Side-chain changes in a minibinder against Pseudomonas DNA primase

The target is DNA primase from Pseudomonas, and the sequence used here may cover just one domain of it.

Target sequence: MRKPVDDPYGFELPVPAPRVVVTQKKQRTGSFHLFVDLVPTSAWFSNLRAELSPGEWKSCAAFVAKRAGYCCEICEGRGPKWPVECHERWAFDEATGVQKLVALEALCPDCHEATHIGLAQARGHYERAASHLMRVNGWSAEEVKSHLREAVTVFKRRSDRPWQLDASLLIQLPIRLSEKSRALIERHASAAKILPGTSTRDQLIEQTLGR

The starting design is a helical minibinder of 69 residues: SLSEKLKEHVSLVKSDDFAKSPEKREELKNILKKFPEEQTVGAFYFFMEEAPNEENKEAIFEIVREVLK

The two are predicted to dock like this:
Amino acid sequence: MRKPVDDPYGFELPVPAPRVVVTQKKQRTGSFHLFVDLVPTSAWFSNLRAELSPGEWKSCAAFVAKRAGYCCEICEGRGPKWPVECHERWAFDEATGVQKLVALEALCPDCHEATHIGLAQARGHYERAASHLMRVNGWSAEEVKSHLREAVTVFKRRSDRPWQLDASLLIQLPIRLSEKSRALIERHASAAKILPGTSTRDQLIEQTLGR
Amino acid sequence: SLSEKLKEHVSLVKSDDFAKSPEKREELKNILKKFPEEQTVGAFYFFMEEAPNEENKEAIFEIVREVLK
């Protein structure tokens, strides 16, 4: 019986997609919808990958995929070539200007593309991303368009100001971080703590197009 | 398709003097204003991926904020 390897740099090999194709209903009962997450203009110059080496990011992604059992945390599906991709979940505190990493999630490639529908649109893939959003959420095309208009409103508001990154969640993960990466994460998180109004509420997360 | 329309303008954001040229900055602003608001985000991402350096990326960022206000 083969035991998975917990190598922070190497991926656990993806479980081969079984011939057990998703044969069940497309609609999922439950509390989870797939929401669009538009990265604001002001956050393009501050990103998680600047705090981590490529190898450290791969270690995070491998951990998250394994923790999720190599299945999408939204639709429970898997991609054809690799099962899931690592998605960053952020909370934007408008009162303080802090952009806080609140989760890392495993999403199948289709859910991940739909979450970043702005990027899909830039790359000529809007229709397939929108179709996936309709399938997963049980939405009409008009409901997708309405959701996108709401996401654009949030994008505009968030893009009108700078954000202080707080990725301290990464220090709590069971992965190895270099001294440089740890020090940078801690320095940015410390700067975030001195901003006024960093006490967060559940409502802030929902206002940021949370899940 | 949005990406096809935007490809016509890629050379603009790749030019060395884009960030310092008021004429080229105004040109991008006018291009972006032609699209529905829902497509401006996709256009922003497209030009950010194409821009070769931080100076041009900062200029694109400033222009998009003006268009979206």
């Amino acid at each position: 019986m083969r035991k998975p390897v917990d190598d922070p740099y190497g991926f656990e090999l993806p479980v081969p997609a079984p011939r057990v194709v998703v044969t069940q209903k497309k609609q999922r009962t439950g509390s989870f919808h797939l929401f669009v997450d538009l990265v604001p203009t002001s956050a393009w110059f501050s990103n998680l990958r600047a705090e981590l080496s490529p190898g450290e990011w791969k270690s995070c992604a491998a951990f998250v995929a394994k923790r999720a059992g190599y299945c999408c945390e939204i639709c429970e599906g898997r991609g054809p070539k690799w099962p899931v991709e690592c998605h960053e979940r952020w909370a934007f505190d408008e009162a303080t200007g802090v952009q806080k990493l609140v989760a890392l999630e495993a999403l199948c490639p289709d859910c991940h593309e739909a979450t970043h529908i702005g990027l899909a649109q830039a790359r000529g893939h809007y229709e397939r991303a929108a179709s996936h959003l309709m399938r997963v959420n049980g939405w009409s095309a008009e409901e997708v368009k309405s959701h996108l208009r709401e996401a654009v409103t949030v994008f505009k508001r968030r893009s009108d100001r700078p954000w202080q990154l707080d990725a301290s969640l990464l220090i709590q993960l069971p992965i190895r971080l270099s001294e440089k990466s740890r020090a940078l994460i801690e320095r940015h998180a410390s700067a975030a703590k001195i901003l006024p109004g960093t006490s967060t509420r559940d409502q802030l997360i929902e206002q940021t197009l949370g899940r | 398709s949005l990406s096809e329309k935007l490809k016509e303008h890629v050379s603009l954001v790749k030019s060395d003097d884009f960030a310092k040229s008021p004429e080229k900055r105004e040109e991008l602003k006018n291009i972006l204003k032609k699209f529905p608001e829902e497509q401006t985000v996709g256009a922003f991402y497209f030009f950010m991926e194409e821009a070769p350096n931080e100076e041009n990326k900062e200029a694109i960022f400033e222009i998009v904020r003006e268009v979206l206000k």

The site on the target combines a loop running from L38 to F45, which includes the aromatic W44, with two helical stretches, G118 to R123 and R149 to D160. The binder meets it mainly with helices 3 and 4. All structures and outcomes described here come from computation, and no affinity has been measured.

Each variant is made from, and compared with, the best design so far, called the current lead. At first this is the starting design.

The first variant is V41Q, in helix 3, where the binder's valine sits against target L38, V152 and F155. Affinity is expected to stay about the same, so the starting design is retained. Glutamine keeps target L38 and F155 and forms a hydrogen bond to the backbone of target V39, while binder Y45 loses its bond to that backbone. Trading one bond for another may leave little net gain.

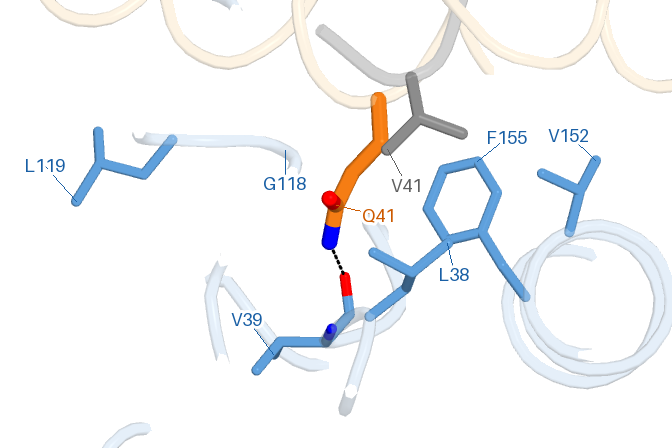
V41Q near target L38, V39 and F155, with the old side chain gray, the new one orange and target residues blue. Dashes in these pictures mark polar contacts in a single prediction; only those that persist from model to model count as bonds in the text.

The next variant combines V41Q with K7N and F61I. Binder K7, in helix 1, has no lasting contact with the target, while F61, in helix 4, rests on target T41 and S42. This is expected to be a much stronger binder, and it becomes the current lead with all three changes. Binder Q41 again bonds to target V39, N7 stays out of the interface, and I61 lies against target T41 and F45. Binder V64 now reaches target T41, although R65 loses its salt bridge to target D160. The smaller isoleucine may let helix 4 settle against the loop, but its contribution is not isolated.

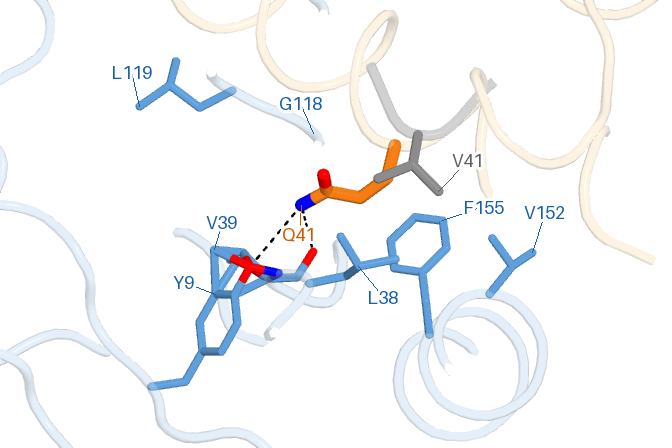
V41Q within the three-change variant, beside target L38, V39, V152 and F155.

L2K, M48G and I61S together replace binder side chains that touch target Q121, W44, and the pair T41 and F45, respectively. The predicted effect is strongly negative, and the changes are dropped. The binder cannot be placed reliably, so its new contacts are unknown. Losing three hydrophobic contacts is a plausible cause, and glycine may also destabilize helix 3.

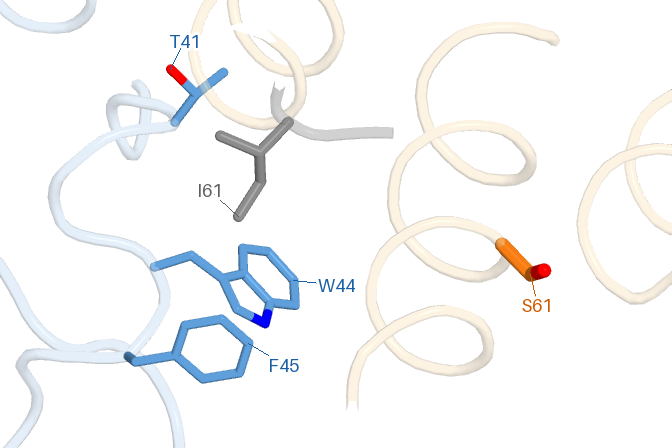
I61S laid onto the earlier design's pose, with target T41, W44 and F45.

Q41F puts an aromatic ring where the binder's glutamine touches target L38 and F155 and bonds to target V39. It is expected to reduce affinity sharply. Phenylalanine contacts target L38, G118 and V152, and the backbone bond passes back to binder Y45. Since valine does about as well as glutamine without that bond, the ring's bulk and the lost contact with target F155 are the likelier problems.

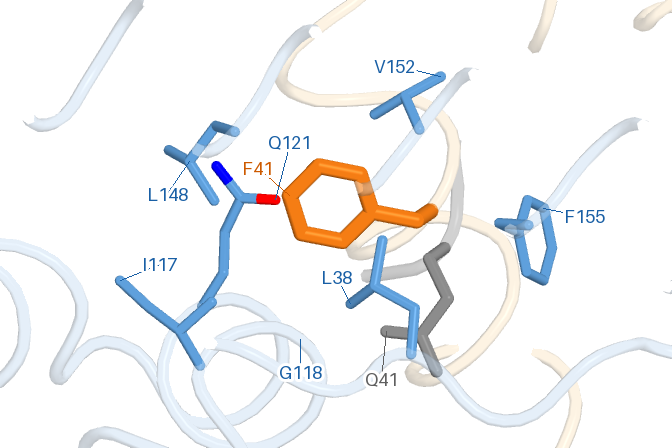
Q41F among target L38, G118, V152 and F155.

In helix 4, R65M replaces an arginine that donates a hydrogen bond to the backbone of target S159. The change is expected to hurt badly. The binder shifts, bringing methionine against target F45 and binder L2 and L6 against target A122, while binder K57 and V64 lose their loop contacts. Methionine cannot donate the bond, which may be what holds this end of the helix in position.

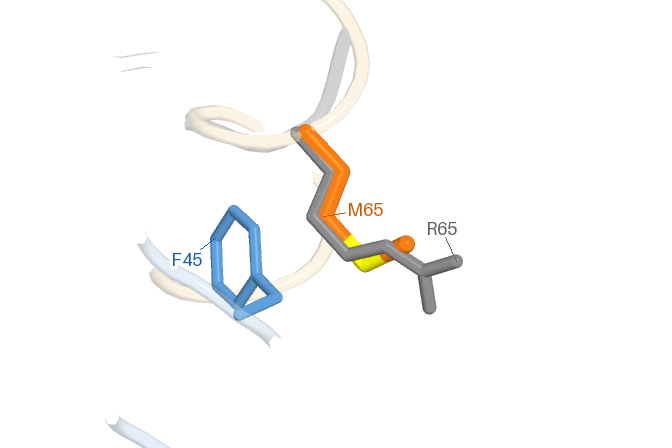
R65M and target F45, with the old binder laid onto the new pose.

Q39E, F44Y and F46L all fall in helix 3. Binder F44 lies against target T41 and W44, whereas Q39 and F46 only graze target Q121 and A122, respectively. A much weaker binder is expected. In a shifted pose, binder Y44 meets target W44 and F45, L46 rests on target A122, and E39 still just brushes target Q121. Binder E37 loses its salt bridge to target K156. The tyrosine's hydroxyl may fit poorly beside the loop, though any of the three changes could contribute.

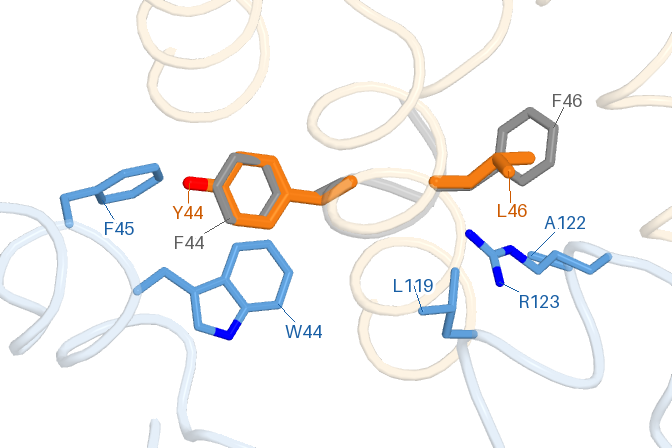
F44Y and F46L near target W44, F45 and A122, with the old binder laid onto the new pose.

Another variant carries L2N, E38I and Y45L. In the current lead, L2 touches target Q121, E38 touches target L148 and R149, and Y45 sits among target V39, W44 and L119. The combination is expected to reduce affinity greatly. Binder N2 scarcely reaches target Q121, I38 moves to target L38, I117, G118 and V152, and L45 keeps target W44 and L119. The new hydrophobic contacts apparently fail to make up for what is lost, perhaps including a negative charge near target R149.

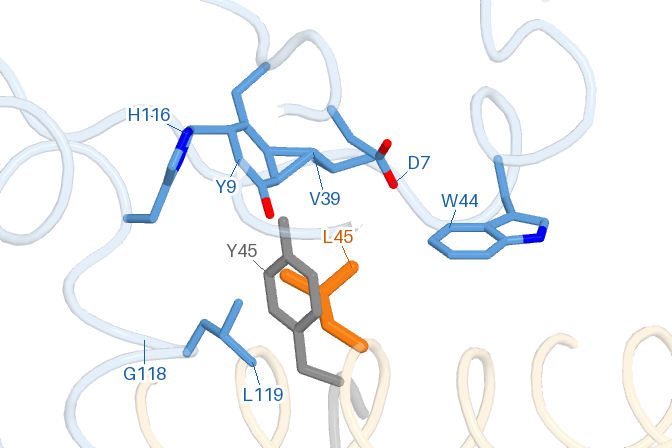
Y45L surrounded by target V39, W44, H116 and L119.

V64H alters a small helix 4 side chain that rests on target T41. Its predicted effect is large and negative. Histidine keeps that contact and adds target F155, but binder L68 loses target F155, E37 loses target V152, and Q41 loses its backbone bond. The larger, more polar ring probably gains its contact by disturbing its neighbours.

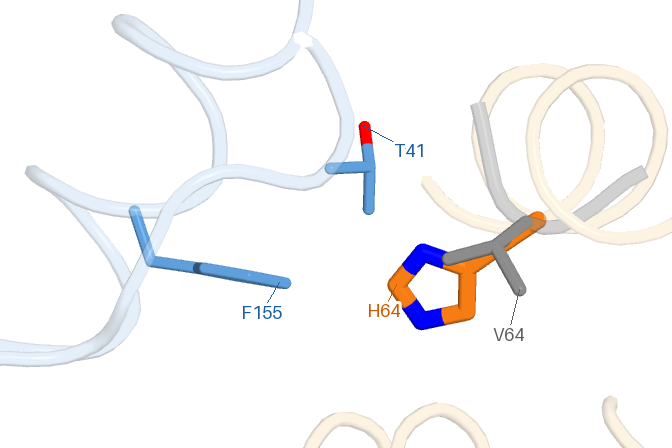
V64H with target T41 and F155.

E38L changes only the binder glutamate that lies along target L148 and R149. This variant is expected to be a far weaker binder. It adopts a different pose, in which leucine has no consistent partner on the target. Glutamate may help orient the binder through attraction to target R149, an inference that also fits the variant containing E38I.

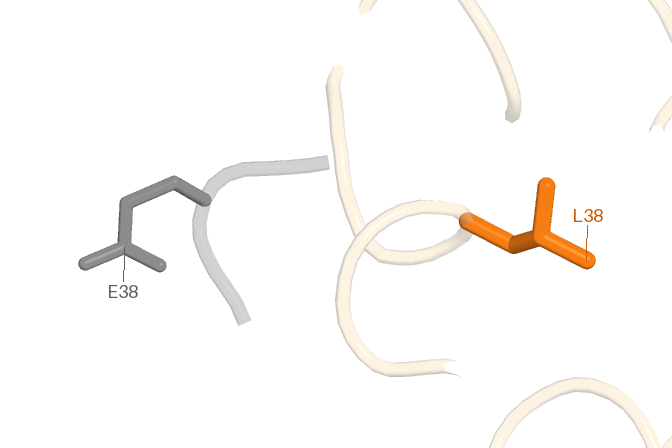
E38L with the old binder laid onto the new pose and no target residue close enough to draw.

E49Q removes the charge from a helix 3 residue that forms salt bridges with target R2 and R123. It is expected to hurt, though less severely than the preceding change. Glutamine settles against target L119 with neither bridge, and binder Q41 gives up its backbone bond as Y45 regains one. Because glutamate and glutamine are close in size, the charge is probably what matters.

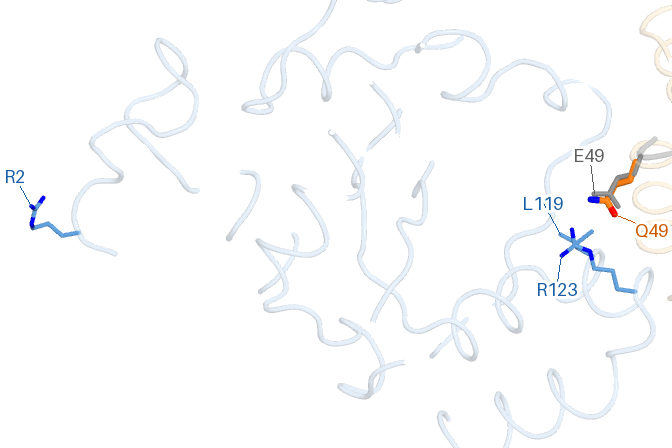
E49Q near target R2, L119 and R123.

L2V, E37T and T40S shorten three binder side chains. L2 contacts target Q121, E37 touches target V152 and forms a salt bridge with target K156, and T40 skims target F155. Together the changes are expected to reduce affinity steeply, and no dependable bound arrangement emerges. Threonine cannot replace the salt bridge, which offers one explanation, but the three effects cannot be separated.

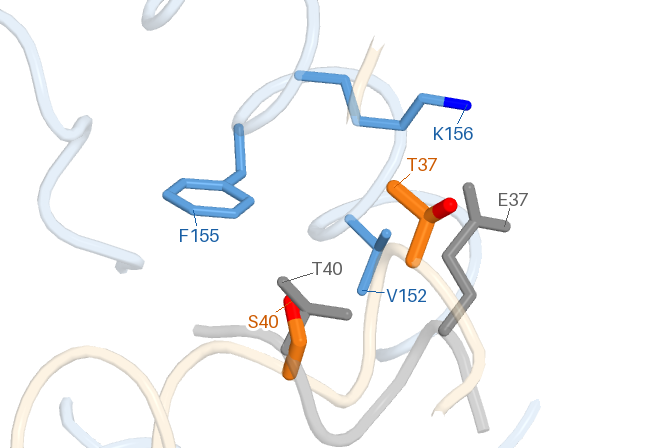
E37T and T40S laid onto the earlier design's pose, with target V152, F155 and K156.

Y45Q replaces the helix 3 tyrosine that contacts target V39, W44 and L119. The change is expected to enhance affinity, and it is carried forward in the current lead. Glutamine keeps target W44 and L119. In helix 1, binder L2 gains target A122, and S3 bonds to the backbone of target A122 and touches target R123, while elsewhere E37 loses target V152. A slimmer, polar side chain may let helix 1 approach more closely. Leucine is also smaller than tyrosine, but it came with two other changes and gives no clean comparison.

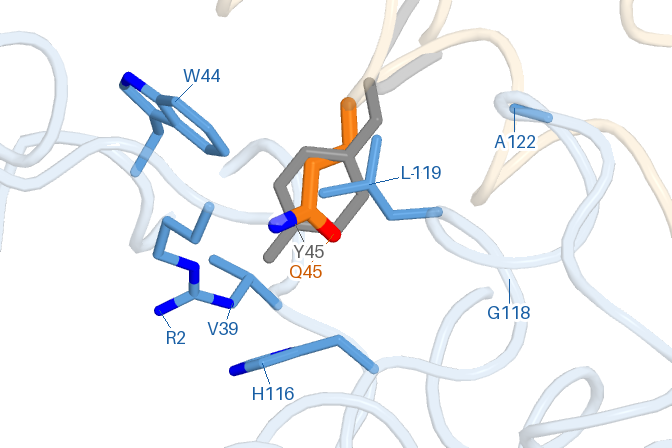
Y45Q among target V39, W44, L119 and A122.

E38I, Q41W and G42L cluster in helix 3. Binder E38 touches target R149, Q41 engages target L38, V39 and F155, and G42 lies just within reach of target G118, L119 and A122. The predicted effect is heavily negative, with no trustworthy placement of the binder. Crowding is a reasonable guess, since both tryptophan and leucine add bulk where the helix runs close to the target.

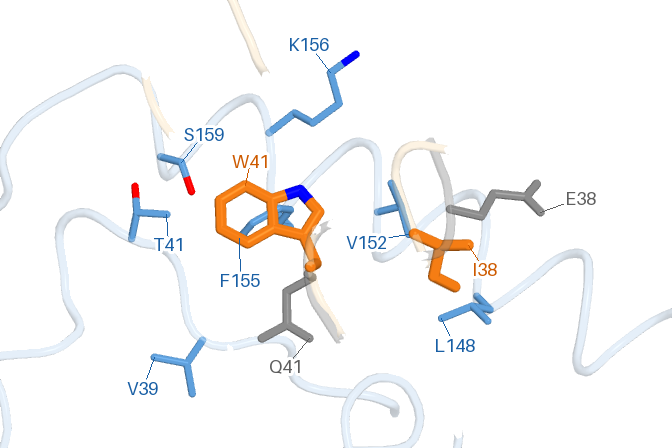
Q41W and E38I laid onto the earlier design's pose, near target V39, L148, V152 and F155.

E37D, F46D and K57R alter, in order, the binder's salt bridge to target K156, its contact with target A122 and its contact with target F45. They are expected to hurt a great deal. The modelled complex is too uncertain to show new contacts. Aspartate may be too short at binder position 37 and costly to bury at 46, but neither idea is tested alone.

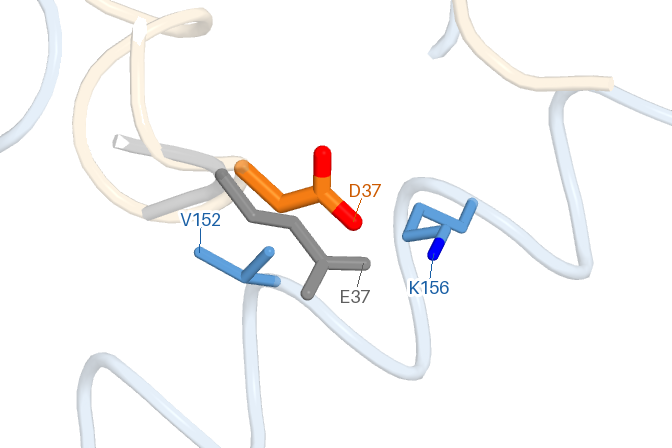
E37D laid onto the earlier design's pose, beside target V152 and K156.

Q41V restores the starting residue where the binder's glutamine touches target L38 and F155 and bonds to target V39. The predicted effect is about neutral, and the current lead keeps Q41. Valine contacts target L38, V152 and F155, so extra nonpolar contact may offset the missing bond. This suggests that the earlier three-change gain owes more to F61I or K7N, of which only the former touches the target.

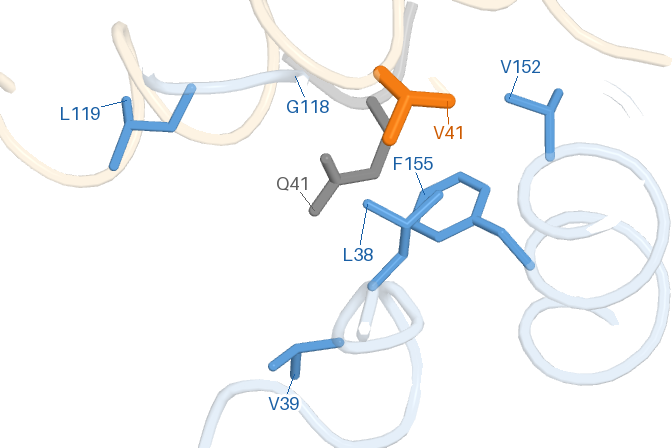
Q41V with target L38, V39, V152 and F155.

R65Y exchanges the binder arginine bonded to the backbone of target S159 for an aromatic residue. A large reduction in affinity is expected. The binder moves, tyrosine lands on target R201, and both the salt bridge from binder E37 and the contact of binder Q41 with target L38 disappear. As with methionine, the shift suggests that arginine's reach and hydrogen bonding help set the pose.

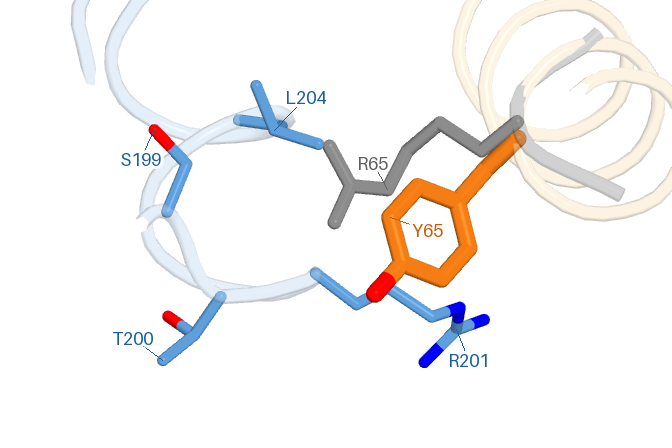
R65Y near target S199, T200, R201 and L204, with the old binder laid onto the new pose.

K57L changes a helix 4 lysine that lies against target F45. The result is expected to be a much weaker binder. Leucine touches both target W44 and F45, but binder F44 and Q45 lose target W44, and Q41 loses its backbone bond. The branched side chain may draw the loop toward helix 4 at the expense of helix 3.

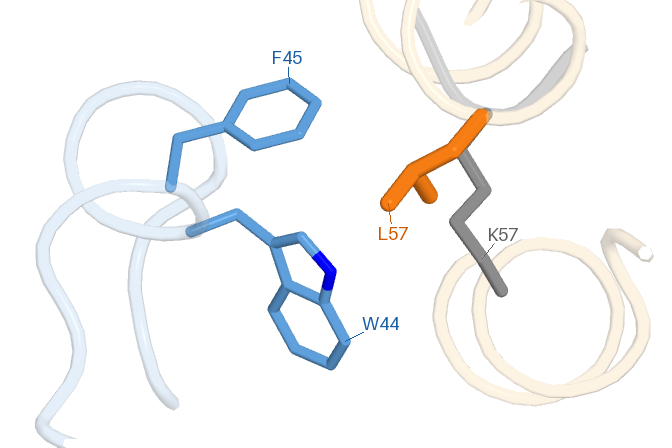
K57L beside target W44 and F45.

The best design overall is the Y45Q variant, which also carries K7N, V41Q and F61I. It is expected to be a far stronger binder than the start, and its interface is predicted with confidence.

Final sequence: SLSEKLNEHVSLVKSDDFAKSPEKREELKNILKKFPEEQTQGAFQFFMEEAPNEENKEAIIEIVREVLK

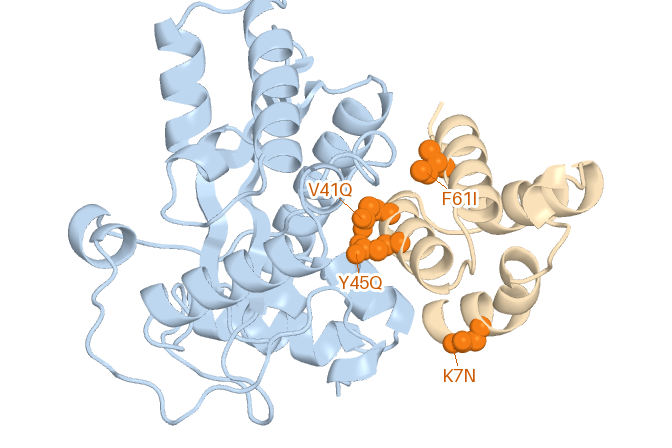
The final complex, with the target pale blue, the binder pale orange and side chains that differ from the start as orange spheres.

The predictions favor a binder that covers the target's loop with closely fitted side chains. Binder F44, Q45 and M48 gather around target W44, while K57, I61 and V64 cover target T41 and F45. Glutamine is preferred to tyrosine at binder position 45, and position 41 suits either valine or glutamine. Binder L2, L6 and F46 supply nonpolar contact around target A122, as L68 does at target F155.

Around this core, the predictions favor charged binder residues: E49 for target R123, E38 beside target R149, R65 for the backbone of target S159 and, on less direct evidence, E37 for target K156. They disfavor replacing these with uncharged residues, stripping several hydrophobic contacts at once, placing rings at binder positions 41 or 64, and putting leucine at 57. On this surface, an added contact is unlikely to help if it displaces those already in place.